Interviewer: The target is an ANTAR domain-containing protein from Streptomyces: MAEVAELRARNTQLGRALASRPVIDQARGMVMALAPCSSERAWDLLVDVSQRCNLKLRYVAAALVATTKGEVLPDQVQRELGRALRRLHTADRR

The starting antibody Fv, numbered sequentially along each chain: VH: EVQLVQSGAEVKKPGASVKVSCKASGYNFTYFATHWVRQAPGQGLEWIGYIFLYFQLITYRRKFQGRVTMTADTSTSTVYMELSSLRSEDTAVYYCARFEIKAAHFSYWGQGTLVTVSS VL: DVQVTQSPSSLSASVGDRVTITCRSSQSVSKDNGGNSLSWYLHKPGKAPQLLIYEISTRASGVPDRFSGSGSGTDFTLTISSLQPEDFATYYCQQAHFGLITFGQGTKVEIK

The predicted pose of the binder on its target:
Amino acid sequence: MAEVAELRARNTQLGRALASRPVIDQARGMVMALAPCSSERAWDLLVDVSQRCNLKLRYVAAALVATTKGEVLPDQVQRELGRALRRLHTADRR
Amino acid sequence: EVQLVQSGAEVKKPGASVKVSCKASGYNFTYFATHWVRQAPGQGLEWIGYIFLYFQLITYRRKFQGRVTMTADTSTSTVYMELSSLRSEDTAVYYCARFEIKAAHFSYWGQGTLVTVSS
Amino acid sequence: DVQVTQSPSSLSASVGDRVTITCRSSQSVSKDNGGNSLSWYLHKPGKAPQLLIYEISTRASGVPDRFSGSGSGTDFTLTISSLQPEDFATYYCQQAHFGLITFGQGTKVEIK
Repeated sequence: MAEVAELRARNTQLGRALASRPVIDQARGMVMALAPCSSERAWDLLVDVSQRCNLKLRYVAAALVATTKGEVLPDQVQRELGRALRRLHTADRR
Repeated sequence: EVQLVQSGAEVKKPGASVKVSCKASGYNFTYFATHWVRQAPGQGLEWIGYIFLYFQLITYRRKFQGRVTMTADTSTSTVYMELSSLRSEDTAVYYCARFEIKAAHFSYWGQGTLVTVSS
Repeated sequence: DVQVTQSPSSLSASVGDRVTITCRSSQSVSKDNGGNSLSWYLHKPGKAPQLLIYEISTRASGVPDRFSGSGSGTDFTLTISSLQPEDFATYYCQQAHFGLITFGQGTKVEIK
């Protein structure tokens, strides 16, 4: 009983971890749709926002993707994403 | 119901400016980029740029840099595109469209605004 | 700069024909990347463009199943399996890449 419950919880947790990799890829794609950057540059942008907000990368990515379903970003994430996106546009113009 | 309604047709002389409006309804337009696309007679679709208030982003295609200005009025849910120093080749139908960022496409378009530039 | 080239620029066809339009991008497109994607539009004079296909192969809501999209990398195809009278129009592919939108030059499908 307890061993089966533990194995089931672990399997669910592993399934969620594997499913979350597409969300980071989706967030990178959204960045690339808004700013002149490569996939690698989009990754670096998301990591920078994660570090500046002191939030996990997966959380930042999931928050960005959730905006496609009408959810609103946390204020700090919105500000840091906007700043990072605008910096990419300024760097490209140089 | 998502809707984009544009201002009416305009006739302008070379060297003038035109300001086309695009009123959004049925959604919060600040959460979506609004793009402008034009089609000159006998030509294909040409992308101009976008305004995206949520991230305070404005992007213009290089060809239009310096001649185009995009603004918005949140109180009226309206996006504007102003094109200055008009030439005859700017004669076109101008469309606004809502950008679906997830898959980078346009599901909702305005009805189009004909701008005619002639002497 | 991303270039998107359609082929052919025009074609003549009859109702019931199978029509194939190709789109080649100067930059690779991947539907698994979560970013840059390729879409197809139908455009008739006096009307707004209509989305047909997005993410290379996904039909937009209300689009008949005679329209299909395929391709990978730099080469993409729109197929109309059995042309109908309402399908005579100009078709555009569209790519988003590096924060820019690029349309192909268009393919005019005319009645023979």

All structures and binding changes here are computed predictions, not laboratory measurements.

Round one puts serine in place of light Phe98, which rests against target Pro36, Cys37 and Ser38. What happens to affinity?

Designer: Predicted affinity rises, and this becomes the working design. Serine keeps the Pro36 contact and forms a backbone hydrogen bond with target Met32. The pose shifts, so the smaller side chain may let the loop settle better.

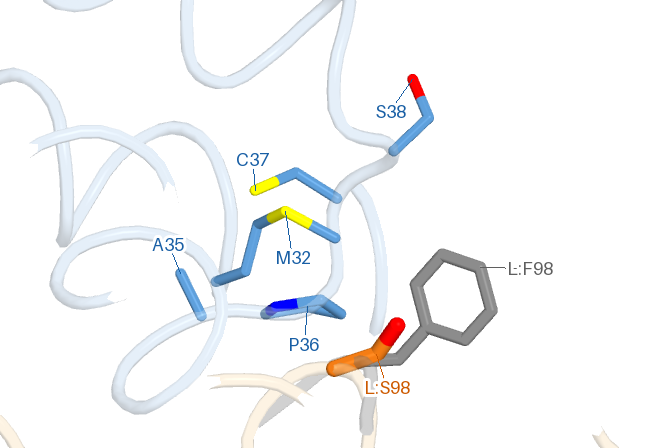
Serine in place of light Phe98 near target Met32 and Pro36, with the old side chain gray, the new orange and target residues blue. Dashes in these pictures mark polar contacts in a single prediction; a bond that most other predictions lack is treated as absent in the text.

Interviewer: Heavy Phe55 nestles among target Leu34, Leu73, Leu81, Gly82 and Leu85, its backbone hydrogen-bonding to Arg86. What is expected from threonine there?

Designer: Binding is likely much impaired relative to the working design. No reliable pose emerges. Small, polar threonine presumably cannot fill that hydrophobic pocket.

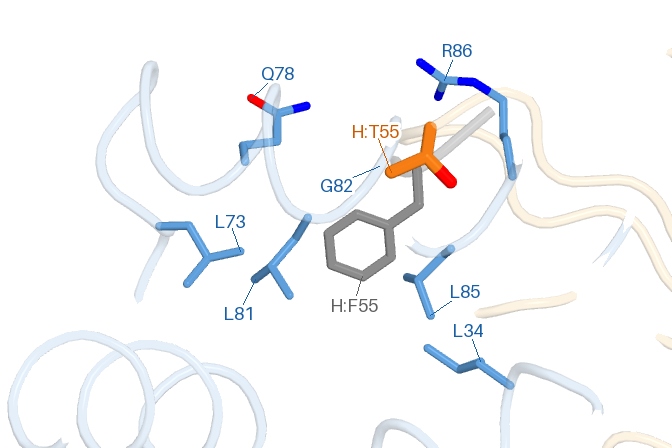
Threonine in place of heavy Phe55, overlaid on the earlier pose, near target Leu34 and Leu81.

Interviewer: How would binding shift with leucine in that pocket in place of heavy Phe55, plus glycine in place of heavy Tyr31, which touches target Val72?

Designer: It would likely weaken. Glycine makes no stable contact, although heavy Gln65 gains a hydrogen bond to target Arg93. Leucine holds target Leu81, Gly82 and Arg86 but loses Leu34, Leu73 and Leu85. An underfilled pocket is plausible, but either mutation could contribute.

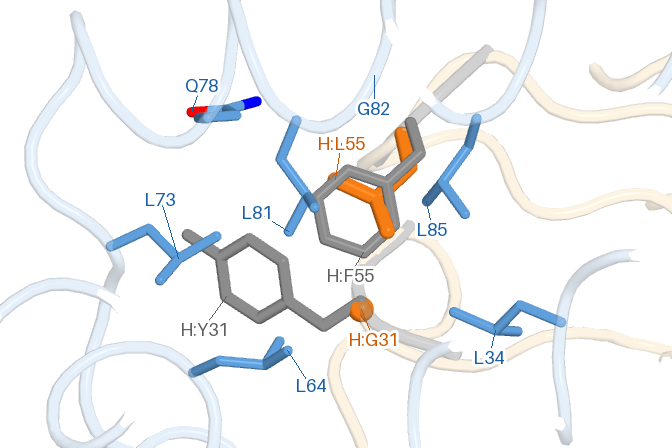
Leucine and glycine in place of heavy Phe55 and Tyr31, with target Leu81 and Gly82.

Interviewer: Heavy Tyr50 hydrogen-bonds to the backbone of target Leu34. What does isoleucine there do to affinity?

Designer: Modelled affinity holds steady, and tyrosine stays. Isoleucine only grazes Leu34, while heavy Leu57 trades target Leu85 and Arg86 for His89. The hydrogen bond seems dispensable.

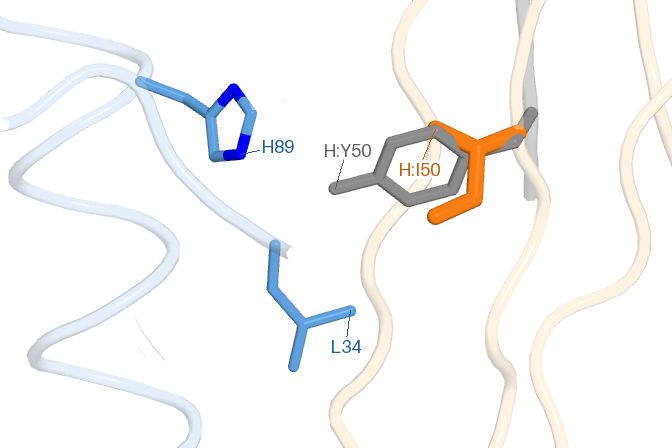
Isoleucine in place of heavy Tyr50, near target Leu34 and His89.

Interviewer: What is expected from threonine in place of heavy Phe55 again, now with tryptophan in place of light Gly35, which brushes target Gly29 and Ala33?

Designer: Binding is likely severely impaired, with no dependable pose. Threonine alone does that too, so tryptophan's effect is unclear, beyond offering no rescue.

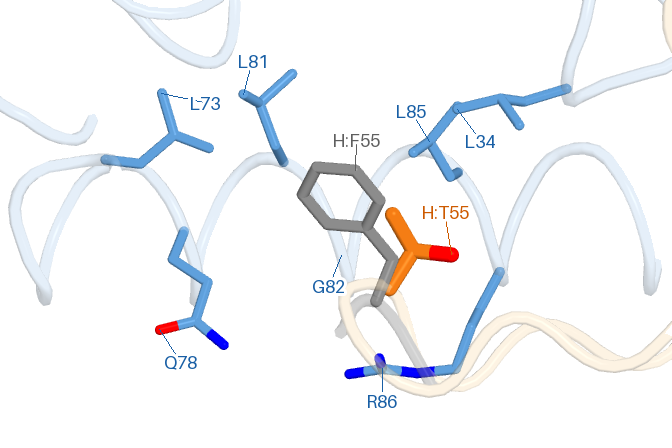
Threonine in place of heavy Phe55, overlaid on the earlier pose, near target Leu73 and Leu85.

Interviewer: Heavy Lys102 just reaches target Thr68. How would binding shift with proline there?

Designer: It would probably weaken sharply. Proline meets target Met30, and light Ser98 loses its backbone bond to target Met32. Those changes hardly explain so large a drop. Proline's rigid ring may distort the third heavy-chain binding loop.

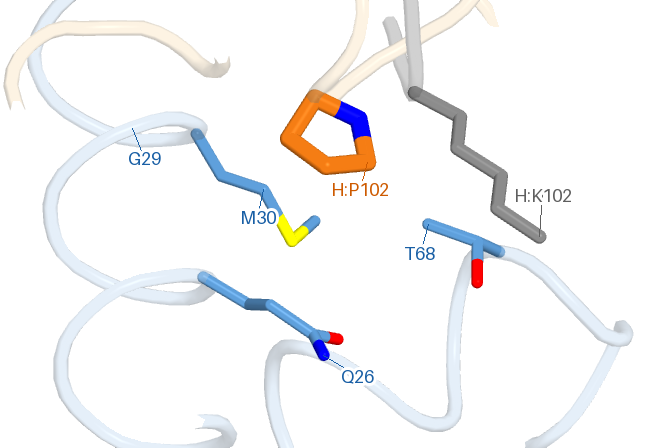
Proline in place of heavy Lys102, near target Met30 and Thr68.

Interviewer: What happens to affinity with methionine in place of heavy Tyr50, the partner of target Leu34's backbone, and serine in place of pocket-filling heavy Phe55?

Designer: Predicted affinity falls steeply, and the pose is uncertain. Since heavy position 50 tolerates isoleucine, serine is the likelier cause, though it is not tested alone.

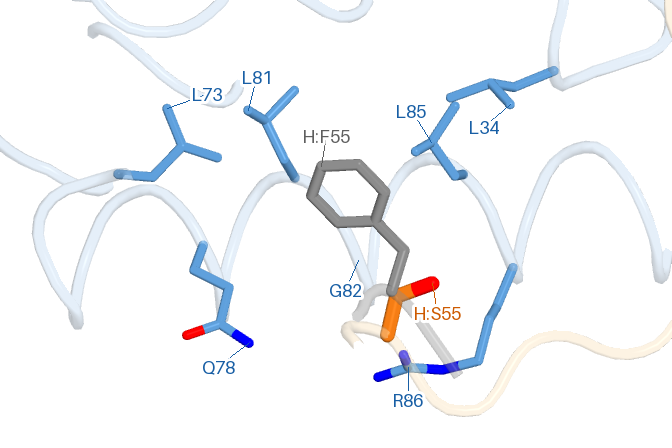
Serine in place of heavy Phe55, overlaid on the earlier pose, near target Leu34 and Leu85.

Interviewer: What is the outlook for isoleucine in place of heavy Phe55 among the target leucines, with glutamine in place of light Asn33, which skims target Gly29?

Designer: Binding is likely far poorer, and no trustworthy pose appears. Hydrophobicity alone may not satisfy the pocket, since branched isoleucine lacks the ring's reach and flat face. Glutamine could also contribute.

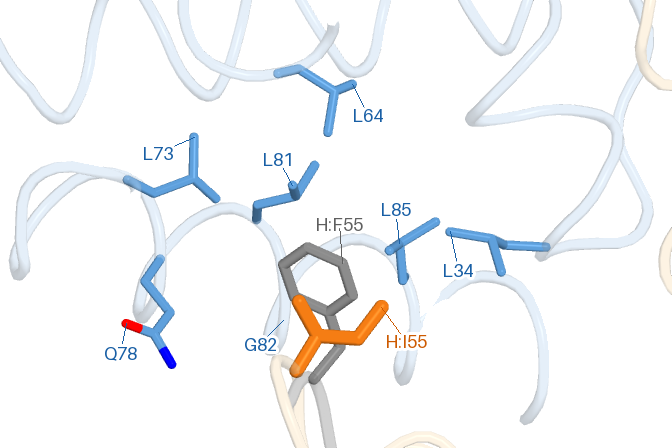
Isoleucine in place of heavy Phe55, with target Leu34, Leu73 and Leu81.

Interviewer: Heavy Phe99 lies against target Ala33, while light Ser98 engages target Met32 and Pro36. How would binding shift with valine and tryptophan in their respective places?

Designer: It would likely weaken greatly, leaving the pose unresolved. Tryptophan may crowd a spot where serine beats phenylalanine, and valine may not reach Ala33. Their effects cannot be separated.

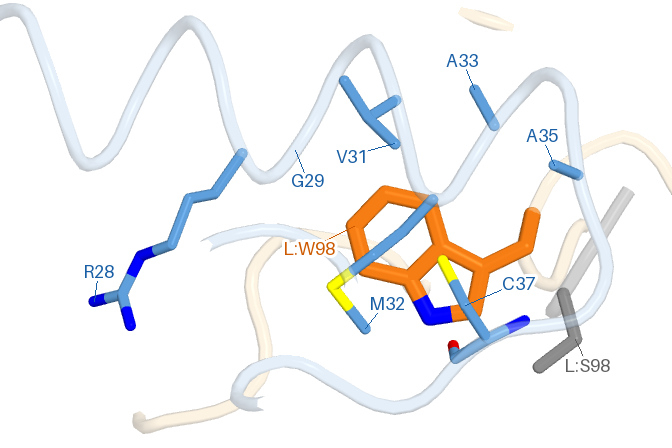
Tryptophan in place of light Ser98, overlaid on the earlier pose, near target Met32 and Cys37.

Interviewer: Heavy Tyr54 leans on target Leu73 and Gln78, hydrogen-bonding to Leu73's backbone and, through its own backbone, to Gln78. What does lysine there do to affinity?

Designer: Computed affinity drops sharply, with no convincing pose. Flexible, charged lysine probably cannot replace a ring that both packs and positions a hydroxyl.

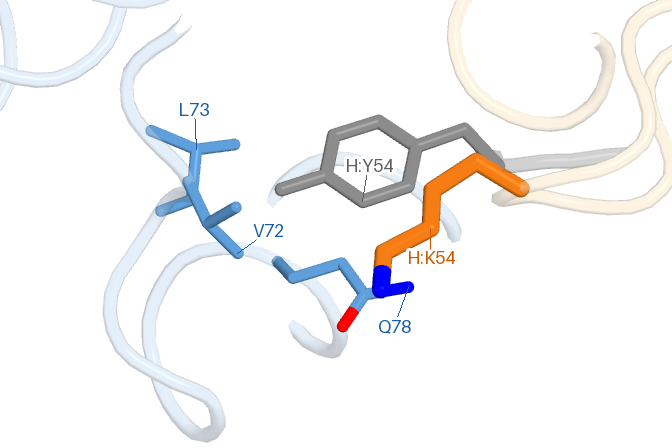
Lysine in place of heavy Tyr54, overlaid on the earlier pose, near target Leu73 and Gln78.

Interviewer: What is expected from glutamate in place of that same heavy Tyr54, plus tyrosine in place of light Gly35, beside target Gly29 and Ala33?

Designer: Binding is likely much impaired. Glutamate keeps target Gln78 but loses Leu73, while the new tyrosine lies against target Gly29 and Met30. Losing Leu73 may be the cost, though added bulk in the light chain could also hurt.

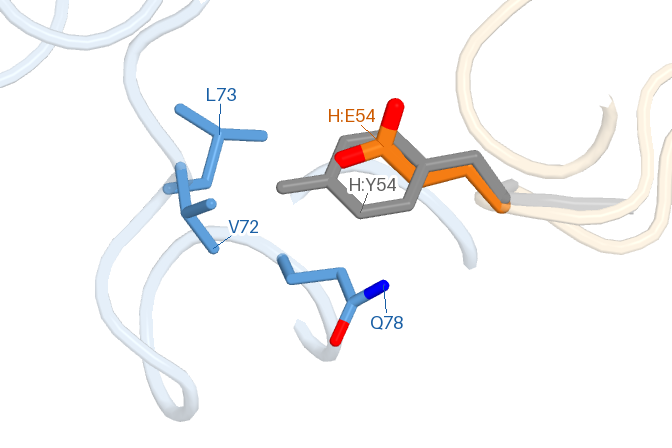
Glutamate in place of heavy Tyr54, with target Leu73 and Gln78.

Interviewer: How would binding shift with phenylalanine in place of heavy Tyr50, bonded to target Leu34, and glycine in place of light Ser98, which contacts target Met32 and Pro36?

Designer: It would probably not shift, and neither mutation is kept. Phenylalanine lightly touches target Leu34 and His89. Glycine loses Pro36 but retains the backbone bond to Met32, suggesting that neither original hydroxyl is essential.

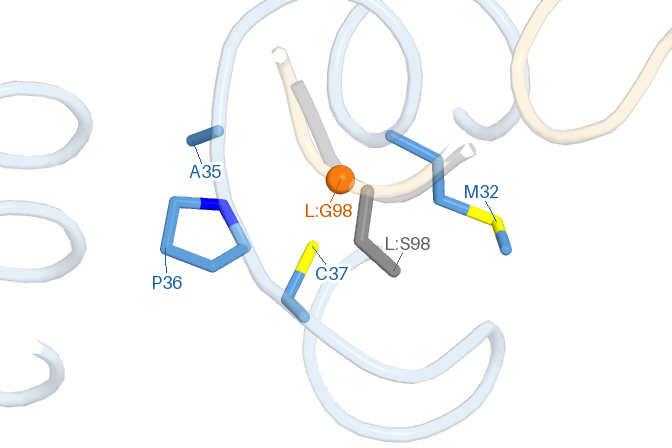
Glycine in place of light Ser98, near target Met32 and Pro36.

Interviewer: Heavy Tyr31 touches target Val72, and heavy Thr59 both contacts and hydrogen-bonds to target His89. What happens to affinity with arginine and asparagine in their respective places?

Designer: Predicted affinity rises, and both join the working design. Arginine keeps Val72 and adds a hydrogen bond to target Glu71's backbone. Asparagine stays against His89 without the bond. Arginine's long reach may help, but neither mutation is tested alone.

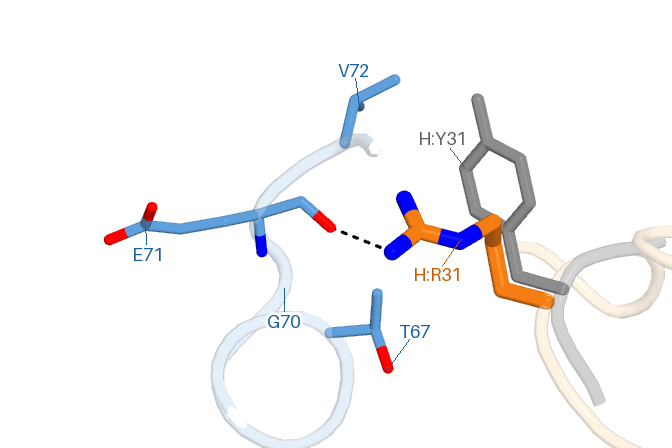
Arginine in place of heavy Tyr31, near target Glu71 and Val72.

Interviewer: Light Gly99 shares a backbone hydrogen bond with target Met32. What is expected from alanine there?

Designer: Binding is likely improved, and alanine is carried forward. It keeps that bond and adds packing against target Leu34 and Ala35, so its methyl group may fill a small gap. Heavy Asn59 gains a hydrogen bond to target His89, while light Ser98 loses its bond to Met32.

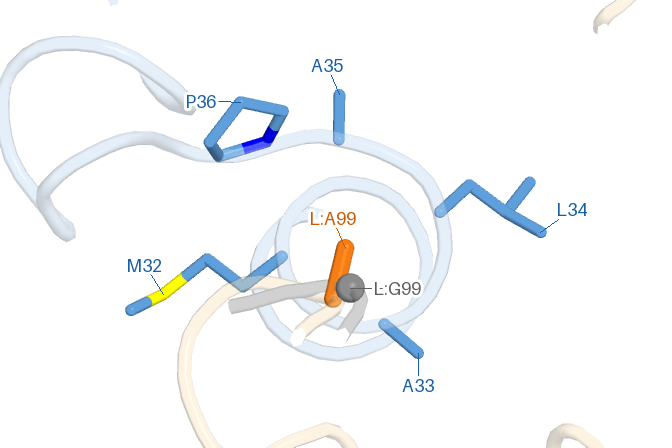
Alanine in place of light Gly99, near target Met32, Leu34 and Ala35.

Interviewer: How would binding shift with asparagine in place of heavy Arg31, bonded to target Glu71, and leucine in place of heavy Phe55 in the pocket?

Designer: It would likely weaken greatly. Asparagine finds no lasting contact, and leucine again misses target Leu34, Leu73 and Leu85. Both may be too short, though their shares of the loss are unknown.

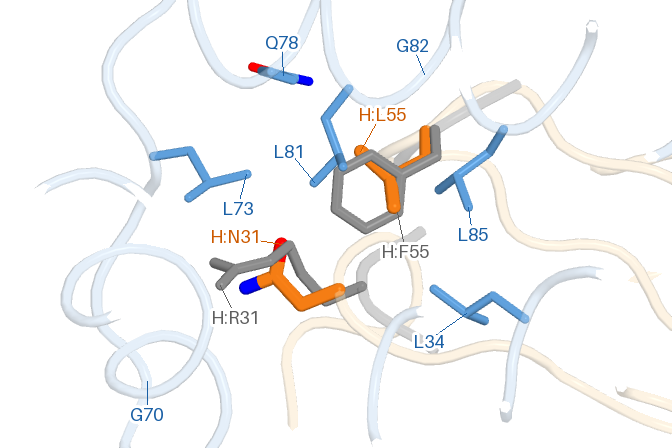
Leucine and asparagine in place of heavy Phe55 and Arg31, with target Gly70, Leu81 and Gly82.

Interviewer: Which design ranks best overall?

Designer: The one carrying heavy Arg31 and Asn59 with light Ser98 and Ala99. It has a confidently modelled interface and is predicted to bind far better than the start.

Its sequence: VH: EVQLVQSGAEVKKPGASVKVSCKASGYNFTRFATHWVRQAPGQGLEWIGYIFLYFQLINYRRKFQGRVTMTADTSTSTVYMELSSLRSEDTAVYYCARFEIKAAHFSYWGQGTLVTVSS VL: DVQVTQSPSSLSASVGDRVTITCRSSQSVSKDNGGNSLSWYLHKPGKAPQLLIYEISTRASGVPDRFSGSGSGTDFTLTISSLQPEDFATYYCQQAHSALITFGQGTKVEIK

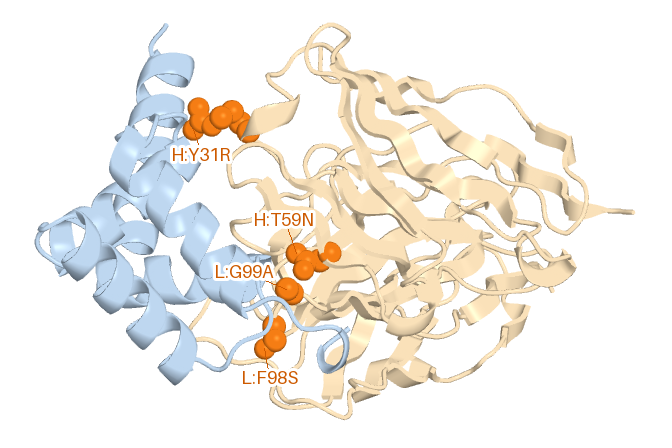
The final complex, with the target pale blue, the binder pale orange and side chains that differ from the start as orange spheres.

Interviewer: What does this target want from a binder?

Designer: The predictions favor two aromatic anchors: heavy Phe55 in the target's leucine-lined pocket and heavy Tyr54 against target Leu73 and Gln78. Along target Met32 to Cys37, they favor small side chains and backbone hydrogen bonding, with serine at light 98 and alanine at light 99. Heavy Arg31 and Asn59 are favored as a pair, offering hydrogen bonds to target Glu71 and His89, while heavy 50 tolerates isoleucine or phenylalanine.

They argue against smaller or charged replacements for the anchors, proline at heavy 102 and large rings at light 98.